Mutating a nanobody against an ASPIC/UnbV domain protein

The target is an ASPIC/UnbV domain-containing protein from an Acidobacteriota bacterium, and the sequence used here may be a single domain of it. The site consists mostly of beta strands, with adjoining loops, and mixes arginines and lysines with hydrophobic residues.

Target sequence: MNGPAYLLRNDGGNADHWMEIKTVGRESNRDGIGARVEVRTGAERQIDEVRSGGSYLSQNDLRLHFGLGSHVMVDEVTLRWPSGRVDRLRKVPANRLIIVEEGKGLVRAQP

Starting binder, a nanobody of 116 residues: EVQLVESGGGLVQAGGSLGLSCSASGLTSSDYNLGWYRQAPGKQREFVARIAGENIESYADTVKGRFTISRDNAKNTVYLQMNSLKPEDTAVYYCSSDYRGENEYWGQGTLVTVSS

All structures and binding effects here are model predictions, so experiments could tell a different story. Numbering runs sequentially along each chain, without an antibody scheme.

At the start, the binder's CDR2 runs alongside a target strand, with its Glu57 and Tyr59 making backbone hydrogen bonds to target Arg90 and Arg88, respectively. CDR3 lies near target Lys104 and Arg108. Each mutant is built from and compared with the reference, the best design so far, which is initially the starting nanobody.

What happens with Glu57→Val in the binder's CDR2?

Prediction: The mutation is strongly damaging. Glu57 pairs its backbone with target Arg90 and forms a salt bridge with target Lys91, whereas the mutant cannot be placed reliably on the target. Valine generally suits strands, so the missing charge is a likelier cause than backbone preference.

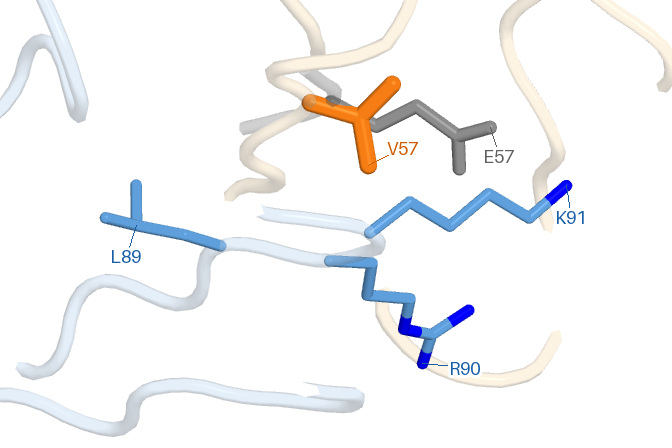
Glu57→Val overlaid on the reference pose near target Leu89, Arg90 and Lys91, with the old side chain gray, the new one orange and target residues blue. Dashes in these pictures mark polar contacts in a single prediction; the text goes by what most predictions agree on, which may be fewer bonds.

How do Glu54→Met and Asn55→Gly fare together in CDR2?

Prediction: The pair is advantageous, and this mutant becomes the reference. Glu54's salt bridge with target Arg96 gives way to a methionine that only grazes target Arg96 and Ala109. Position 55 stays peripheral, brushing target Lys91 before and both Arg90 and Lys91 afterward.

Elsewhere, binder Glu57 gains a salt bridge with target Arg90, while binder Asn33 loses its hydrogen bond to the target's Val107 backbone and binder Phe47 leaves target Gly103. Glycine may let the loop turn more comfortably, but neither mutation can be credited alone.

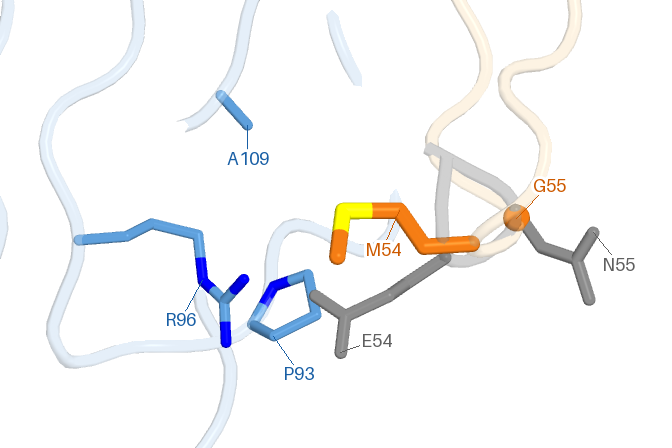
Glu54→Met and Asn55→Gly, with target Pro93, Arg96 and Ala109.

What does Gly101→Trp do in CDR3?

Prediction: It is severely damaging. Binder Gly101 hydrogen-bonds to target Lys104 through its backbone, and with tryptophan there, no convincing complex emerges. The large ring may not fit where the backbone approaches the target so closely, or the loop may need glycine's flexibility.

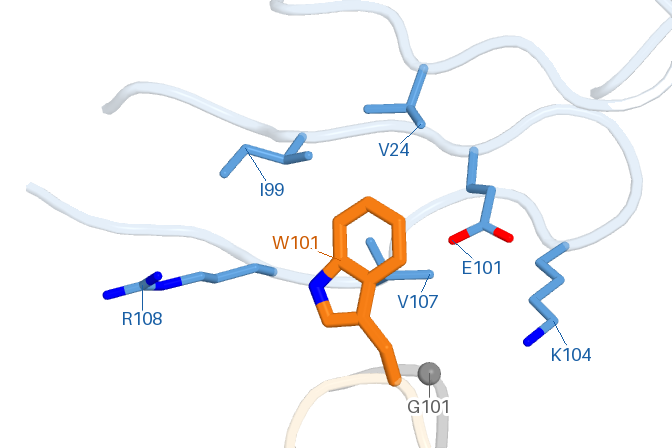
Gly101→Trp overlaid on the reference pose, with target residues including Glu101, Lys104, Val107 and Arg108.

What if CDR2 takes Ile56→Arg?

Prediction: This mutation is highly damaging. Ile56 rests against a hydrophobic patch of target Val92, Pro93 and Leu106, while the mutant's position is uncertain. Burying arginine's charge on that patch would probably be costly, particularly with target Arg96 nearby.

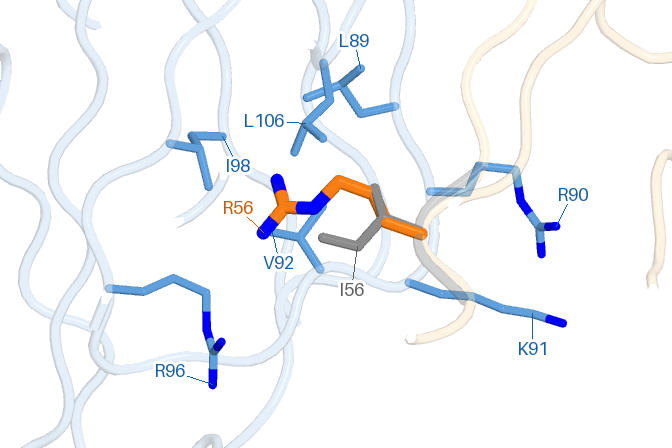
Ile56→Arg overlaid on the reference pose, with target residues including Val92, Arg96 and Leu106.

How does CDR3 respond to Gly101→Arg?

Prediction: The effect is strongly damaging. The reference has a backbone hydrogen bond from this position to target Lys104, but the mutant has no dependable placement. Repulsion from that lysine could contribute, although the similar result with uncharged tryptophan suggests a problem of size or loop shape.

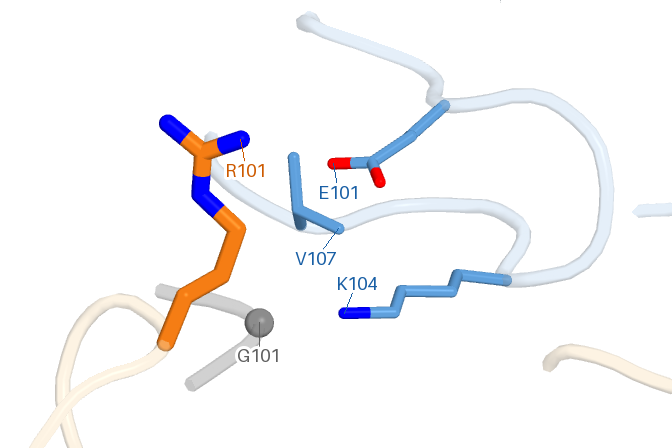
Gly101→Arg overlaid on the reference pose beside target Glu101, Lys104 and Val107.

And what about Gly101→Asp?

Prediction: Aspartate is damaging, though less so than tryptophan or arginine. It trades glycine's backbone hydrogen bond for a salt bridge with target Lys104 and lies against target Lys104 and Val107, but it also comes close to the negative charge of target Glu101.

Other contacts appear too: binder Phe47 with target Gly103, binder Arg50 with target Val107, and a salt bridge from binder Glu104 to target Lys104. These gains apparently fail to offset the repulsion or the loss of glycine.

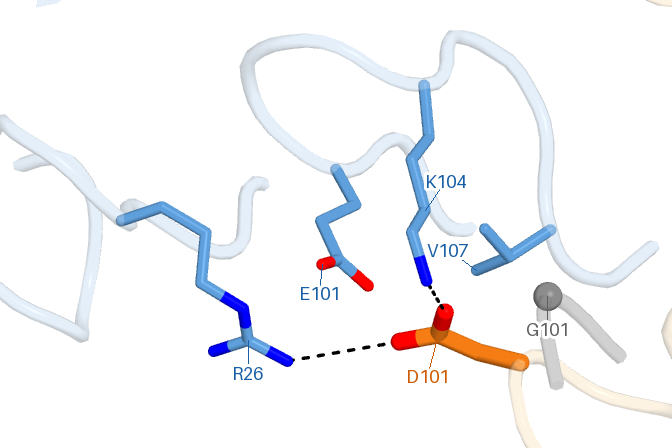
Gly101→Asp among target Arg26, Glu101, Lys104 and Val107.

What is the effect of Gly55→Thr in CDR2?

Prediction: It proves severely damaging. Gly55 only skims target Arg90 and Lys91, yet replacing it leaves the binding mode unresolved. Such light contacts explain little. The loop may depend on backbone angles that are easy for glycine and awkward for a beta-branched residue like threonine.

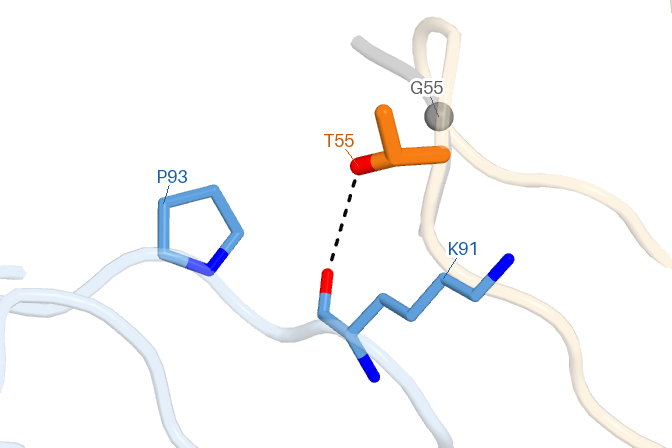
Gly55→Thr near target Lys91 and Pro93.

What comes of combining Arg50→Tyr in CDR2 with Arg100→Asp in CDR3?

Prediction: Together they are strongly damaging. In the reference, Arg50 lies against target Lys104 and hydrogen-bonds to its backbone, while Arg100 touches target Arg108 despite their like charges. The mutant yields no trustworthy arrangement. Aspartate looks like a natural partner for target Arg108, and tyrosine may be unable to reproduce the hydrogen bond, but their effects cannot be separated.

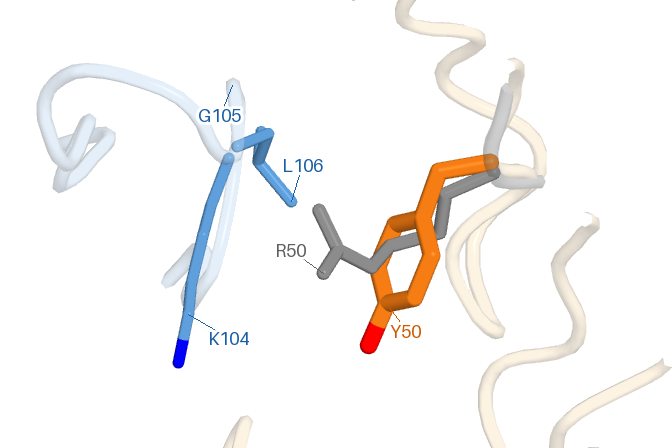
Arg50→Tyr overlaid on the reference pose, with target Lys104, Gly105 and Leu106.

How does Glu57→Gln in CDR2 compare with the reference?

Prediction: Glutamine is highly damaging. In this reference, Glu57 forms salt bridges with target Arg90 and Lys91 alongside its backbone pairing, and the mutant cannot be positioned with confidence. Because glutamine keeps nearly the same shape, the result points to the negative charge as important beside these basic residues.

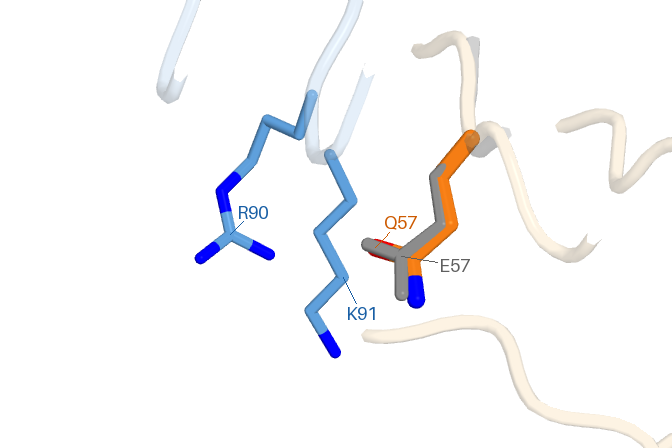
Glu57→Gln overlaid on the reference pose beside target Arg90 and Lys91.

What follows from Ile56→Ser in CDR2?

Prediction: The mutation is damaging. Serine still touches target Val92 and adds a hydrogen bond to the target's Lys91 backbone, but gives up isoleucine's contacts with target Pro93 and Leu106. Binder Met54 now settles against target Pro93, Arg96 and Leu106. Neither addition seems to replace a hydrophobic side chain at position 56.

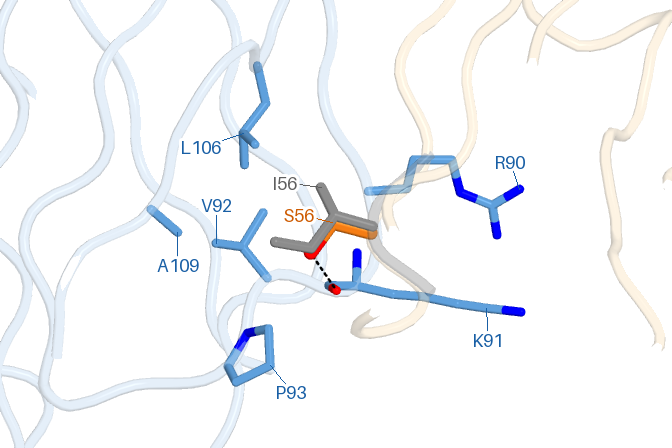
Ile56→Ser, with target residues including Lys91, Val92, Pro93 and Leu106.

What does Gly53→Ser do in the same loop?

Prediction: Serine is advantageous, and it joins Met54 and Gly55 in the new reference. Neither glycine nor serine makes a lasting contact with the target here, so the contacts do not explain the gain. One possibility is that serine restricts the loop's motion in a way that favors its bound shape.

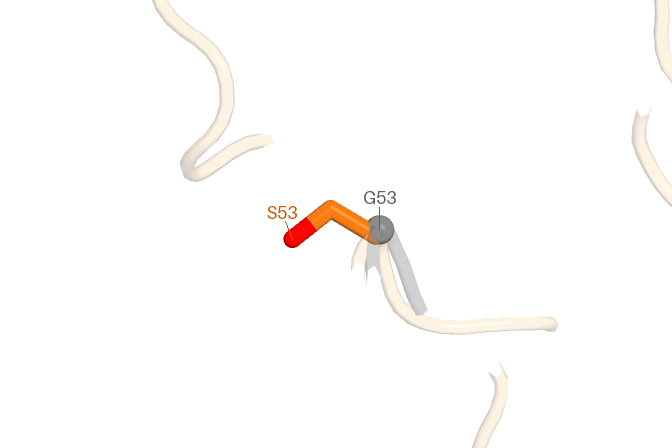
Gly53→Ser, with no target residue close enough to be drawn.

How does the binder fare with Glu57→Asp?

Prediction: This CDR2 mutation is severely damaging. Glu57 here pairs with the backbone of target Arg90, and both leans on and forms a salt bridge with target Lys91. Aspartate keeps the charge but is one carbon shorter, and gives no reliable complex. Taken with valine and glutamine, it suggests that this position needs both charge and reach.

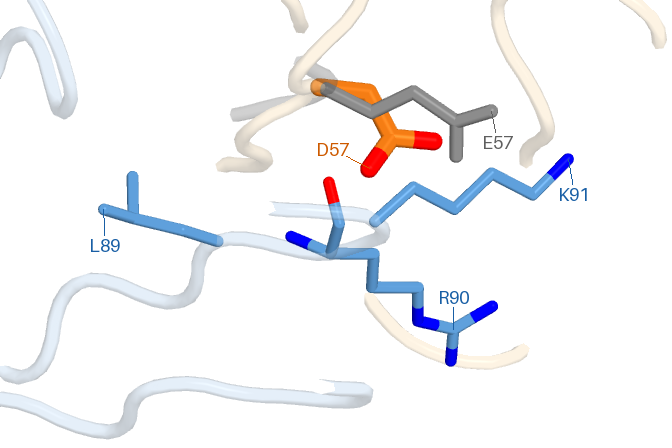
Glu57→Asp overlaid on the reference pose near target Leu89, Arg90 and Lys91.

What happens when CDR2 carries Ala52→Gly?

Prediction: The result is strongly damaging. Ala52 lightly touches target Leu106, while glycine has no persistent target contact. That seems too small a loss for so large an effect, so alanine may also help hold the start of the loop in shape.

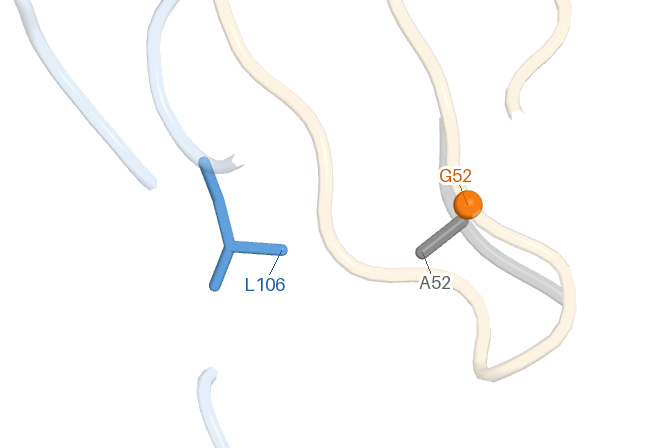
Ala52→Gly beside target Leu106.

What about Asn103→Trp in CDR3?

Prediction: Tryptophan here is highly damaging. Asn103 just brushes target Lys104, and its replacement finds no stable partner. Binder Glu104 gains a salt bridge with target Lys104, but binder Glu57 loses its packing and salt bridge with target Lys91. The bulky ring may shift the binder enough for a CDR3 mutation to disturb CDR2.

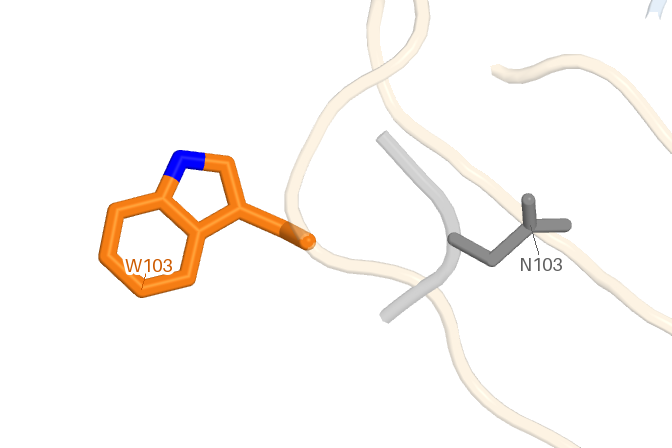
Asn103→Trp, with the old binder overlaid on the new pose and no target residue close enough to be drawn.

How does Met54→Asp play out in CDR2?

Prediction: It is strongly damaging. Met54 makes only glancing contact with target Arg96 and Ala109, and the mutant has no well-defined place on the target. Although aspartate might be expected to pair with that arginine, its short, charged side chain may sit poorly near the hydrophobic patch. The contacts leave the cause open.

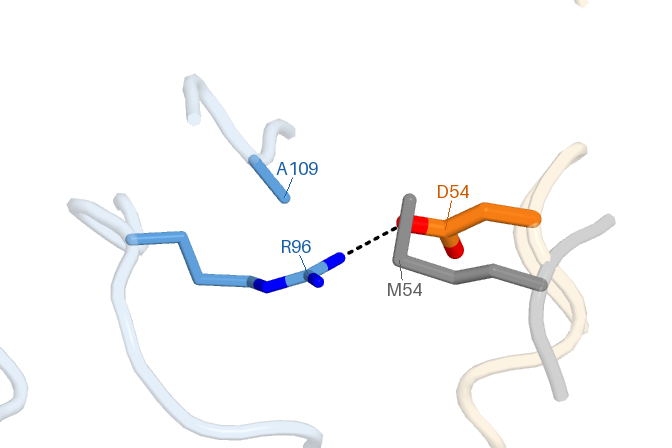
Met54→Asp near target Arg96 and Ala109.

What do Arg100→Gly and Gly101→Leu do together in CDR3?

Prediction: The combination is severely damaging. Removing Arg100 ends both the like-charge encounter and the packing with target Arg108, leaving a glycine that scarcely reaches target Val107. Leu101 rests on that valine, but the backbone hydrogen bond to target Lys104 is gone. This fits the other replacements of binder Gly101, though either mutation could contribute.

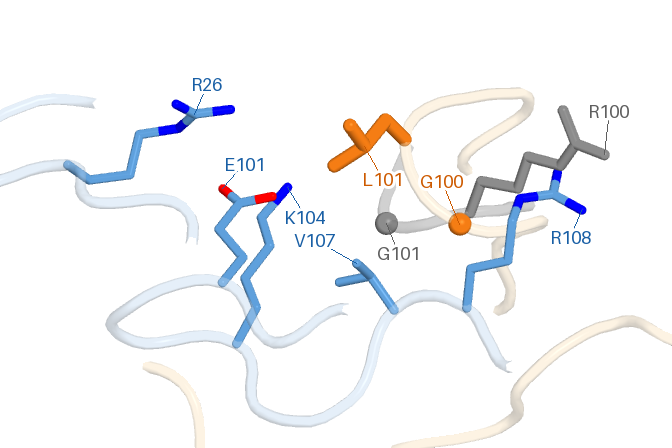
Arg100→Gly and Gly101→Leu, with target residues including Lys104, Val107 and Arg108.

What is the effect of Arg50→Lys in CDR2?

Prediction: Lysine is strongly advantageous, and this mutant becomes the reference. Arginine lies against target Lys104 and hydrogen-bonds to its backbone. Lysine keeps that bond, adds one to the backbone of target Leu106, and moves its packing to target Gly105 and Leu106. Its compact ammonium group probably fits among the backbone carbonyl oxygens better than arginine's broad, flat tip does, even though the charge is the same.

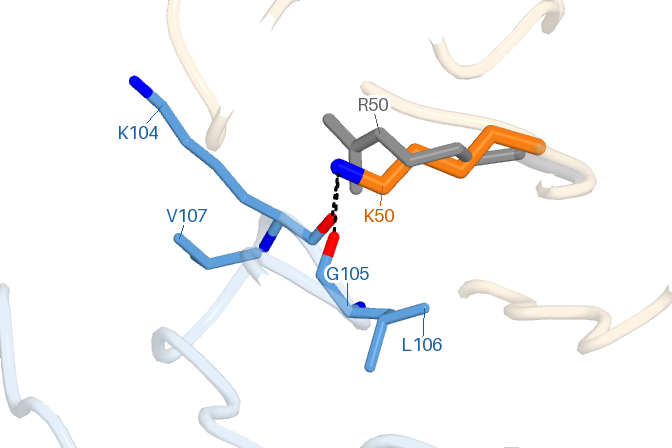
Arg50→Lys alongside target Lys104, Gly105, Leu106 and Val107.

How does CDR2 respond to Ile56→Phe?

Prediction: The mutation is highly damaging. Ile56 now nestles among target Leu89, Val92, Pro93 and Leu106, whereas the phenylalanine mutant finds no credible fit. Being hydrophobic is apparently not enough, as a rigid aromatic ring may be too large or too flat for this patch.

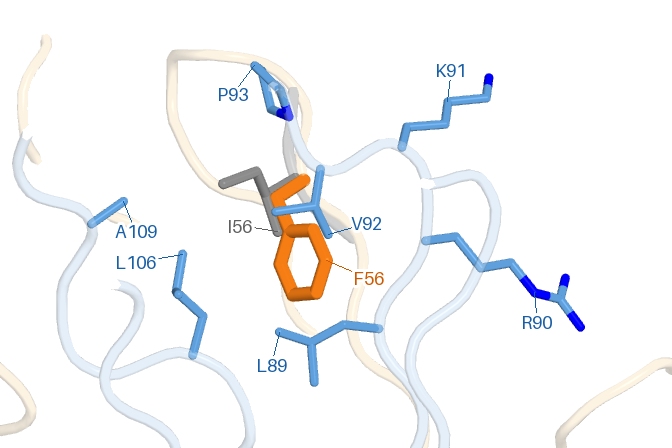
Ile56→Phe overlaid on the reference pose, with target residues including Leu89, Val92, Pro93 and Leu106.

What happens with Ser30→Asn in CDR1?

Prediction: It is tolerated, with essentially no change, and the reference keeps Ser30. Neither side chain holds a contact with the target, which fits an exchange of small polar residues outside the interface.

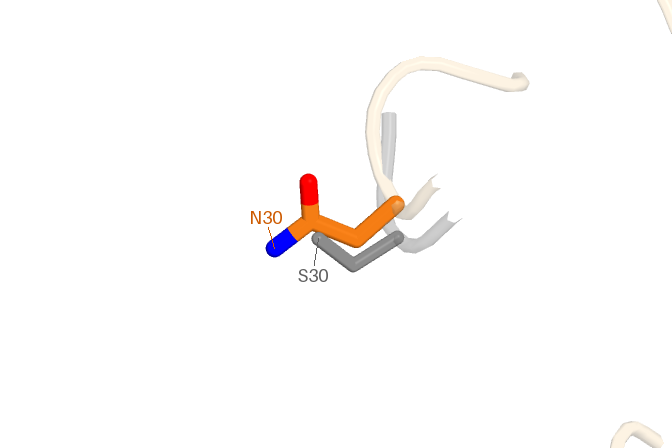
Ser30→Asn, with no target residue near enough to be drawn.

The best design overall carries Arg50→Lys, Gly53→Ser, Glu54→Met and Asn55→Gly. It is predicted to be far better than the starting nanobody, and its interface is modelled with confidence.

Final sequence: EVQLVESGGGLVQAGGSLGLSCSASGLTSSDYNLGWYRQAPGKQREFVAKIASMGIESYADTVKGRFTISRDNAKNTVYLQMNSLKPEDTAVYYCSSDYRGENEYWGQGTLVTVSS

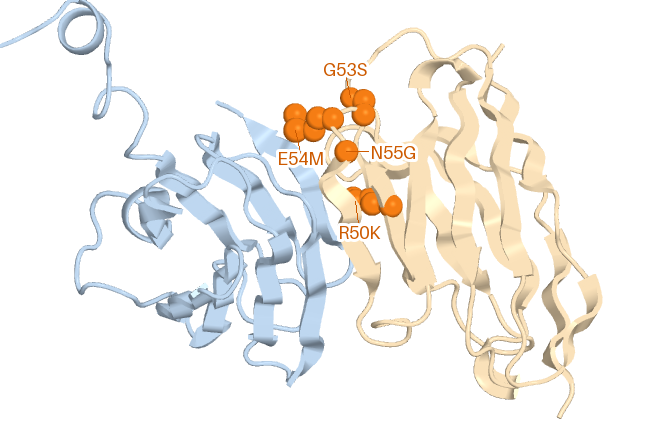
The whole final complex, with the target pale blue, the binder pale orange and the side chains that differ from the start shown as orange spheres.

Against this target, the predictions favor an interface carried by CDR2. Binder Glu57 and Tyr59 pair with the target backbone at Arg90 and Arg88, binder Lys50 hydrogen-bonds to it at Lys104 and Leu106, and binder Ser58 does so at Leu106. From the framework, Phe47 rests on target Lys104 and Asp61 forms a salt bridge with target Arg88, though no mutant tests these residues, or binder Ser58 and Tyr59.

The favored binder side chains are specific: lysine at 50 to reach the target backbone, a medium-sized aliphatic isoleucine at 56 for the hydrophobic patch, and glutamate at 57 with the charge and length to meet target Lys91. The predictions also favor Ala52, Ser53, Met54 and Gly55, perhaps for loop shape, and Gly101 where CDR3 approaches target Lys104. They argue against charged, small polar or aromatic residues at binder position 56, a shorter or neutral residue at 57, aspartate at 54, tryptophan at 103, and replacing the glycines at 55 and 101.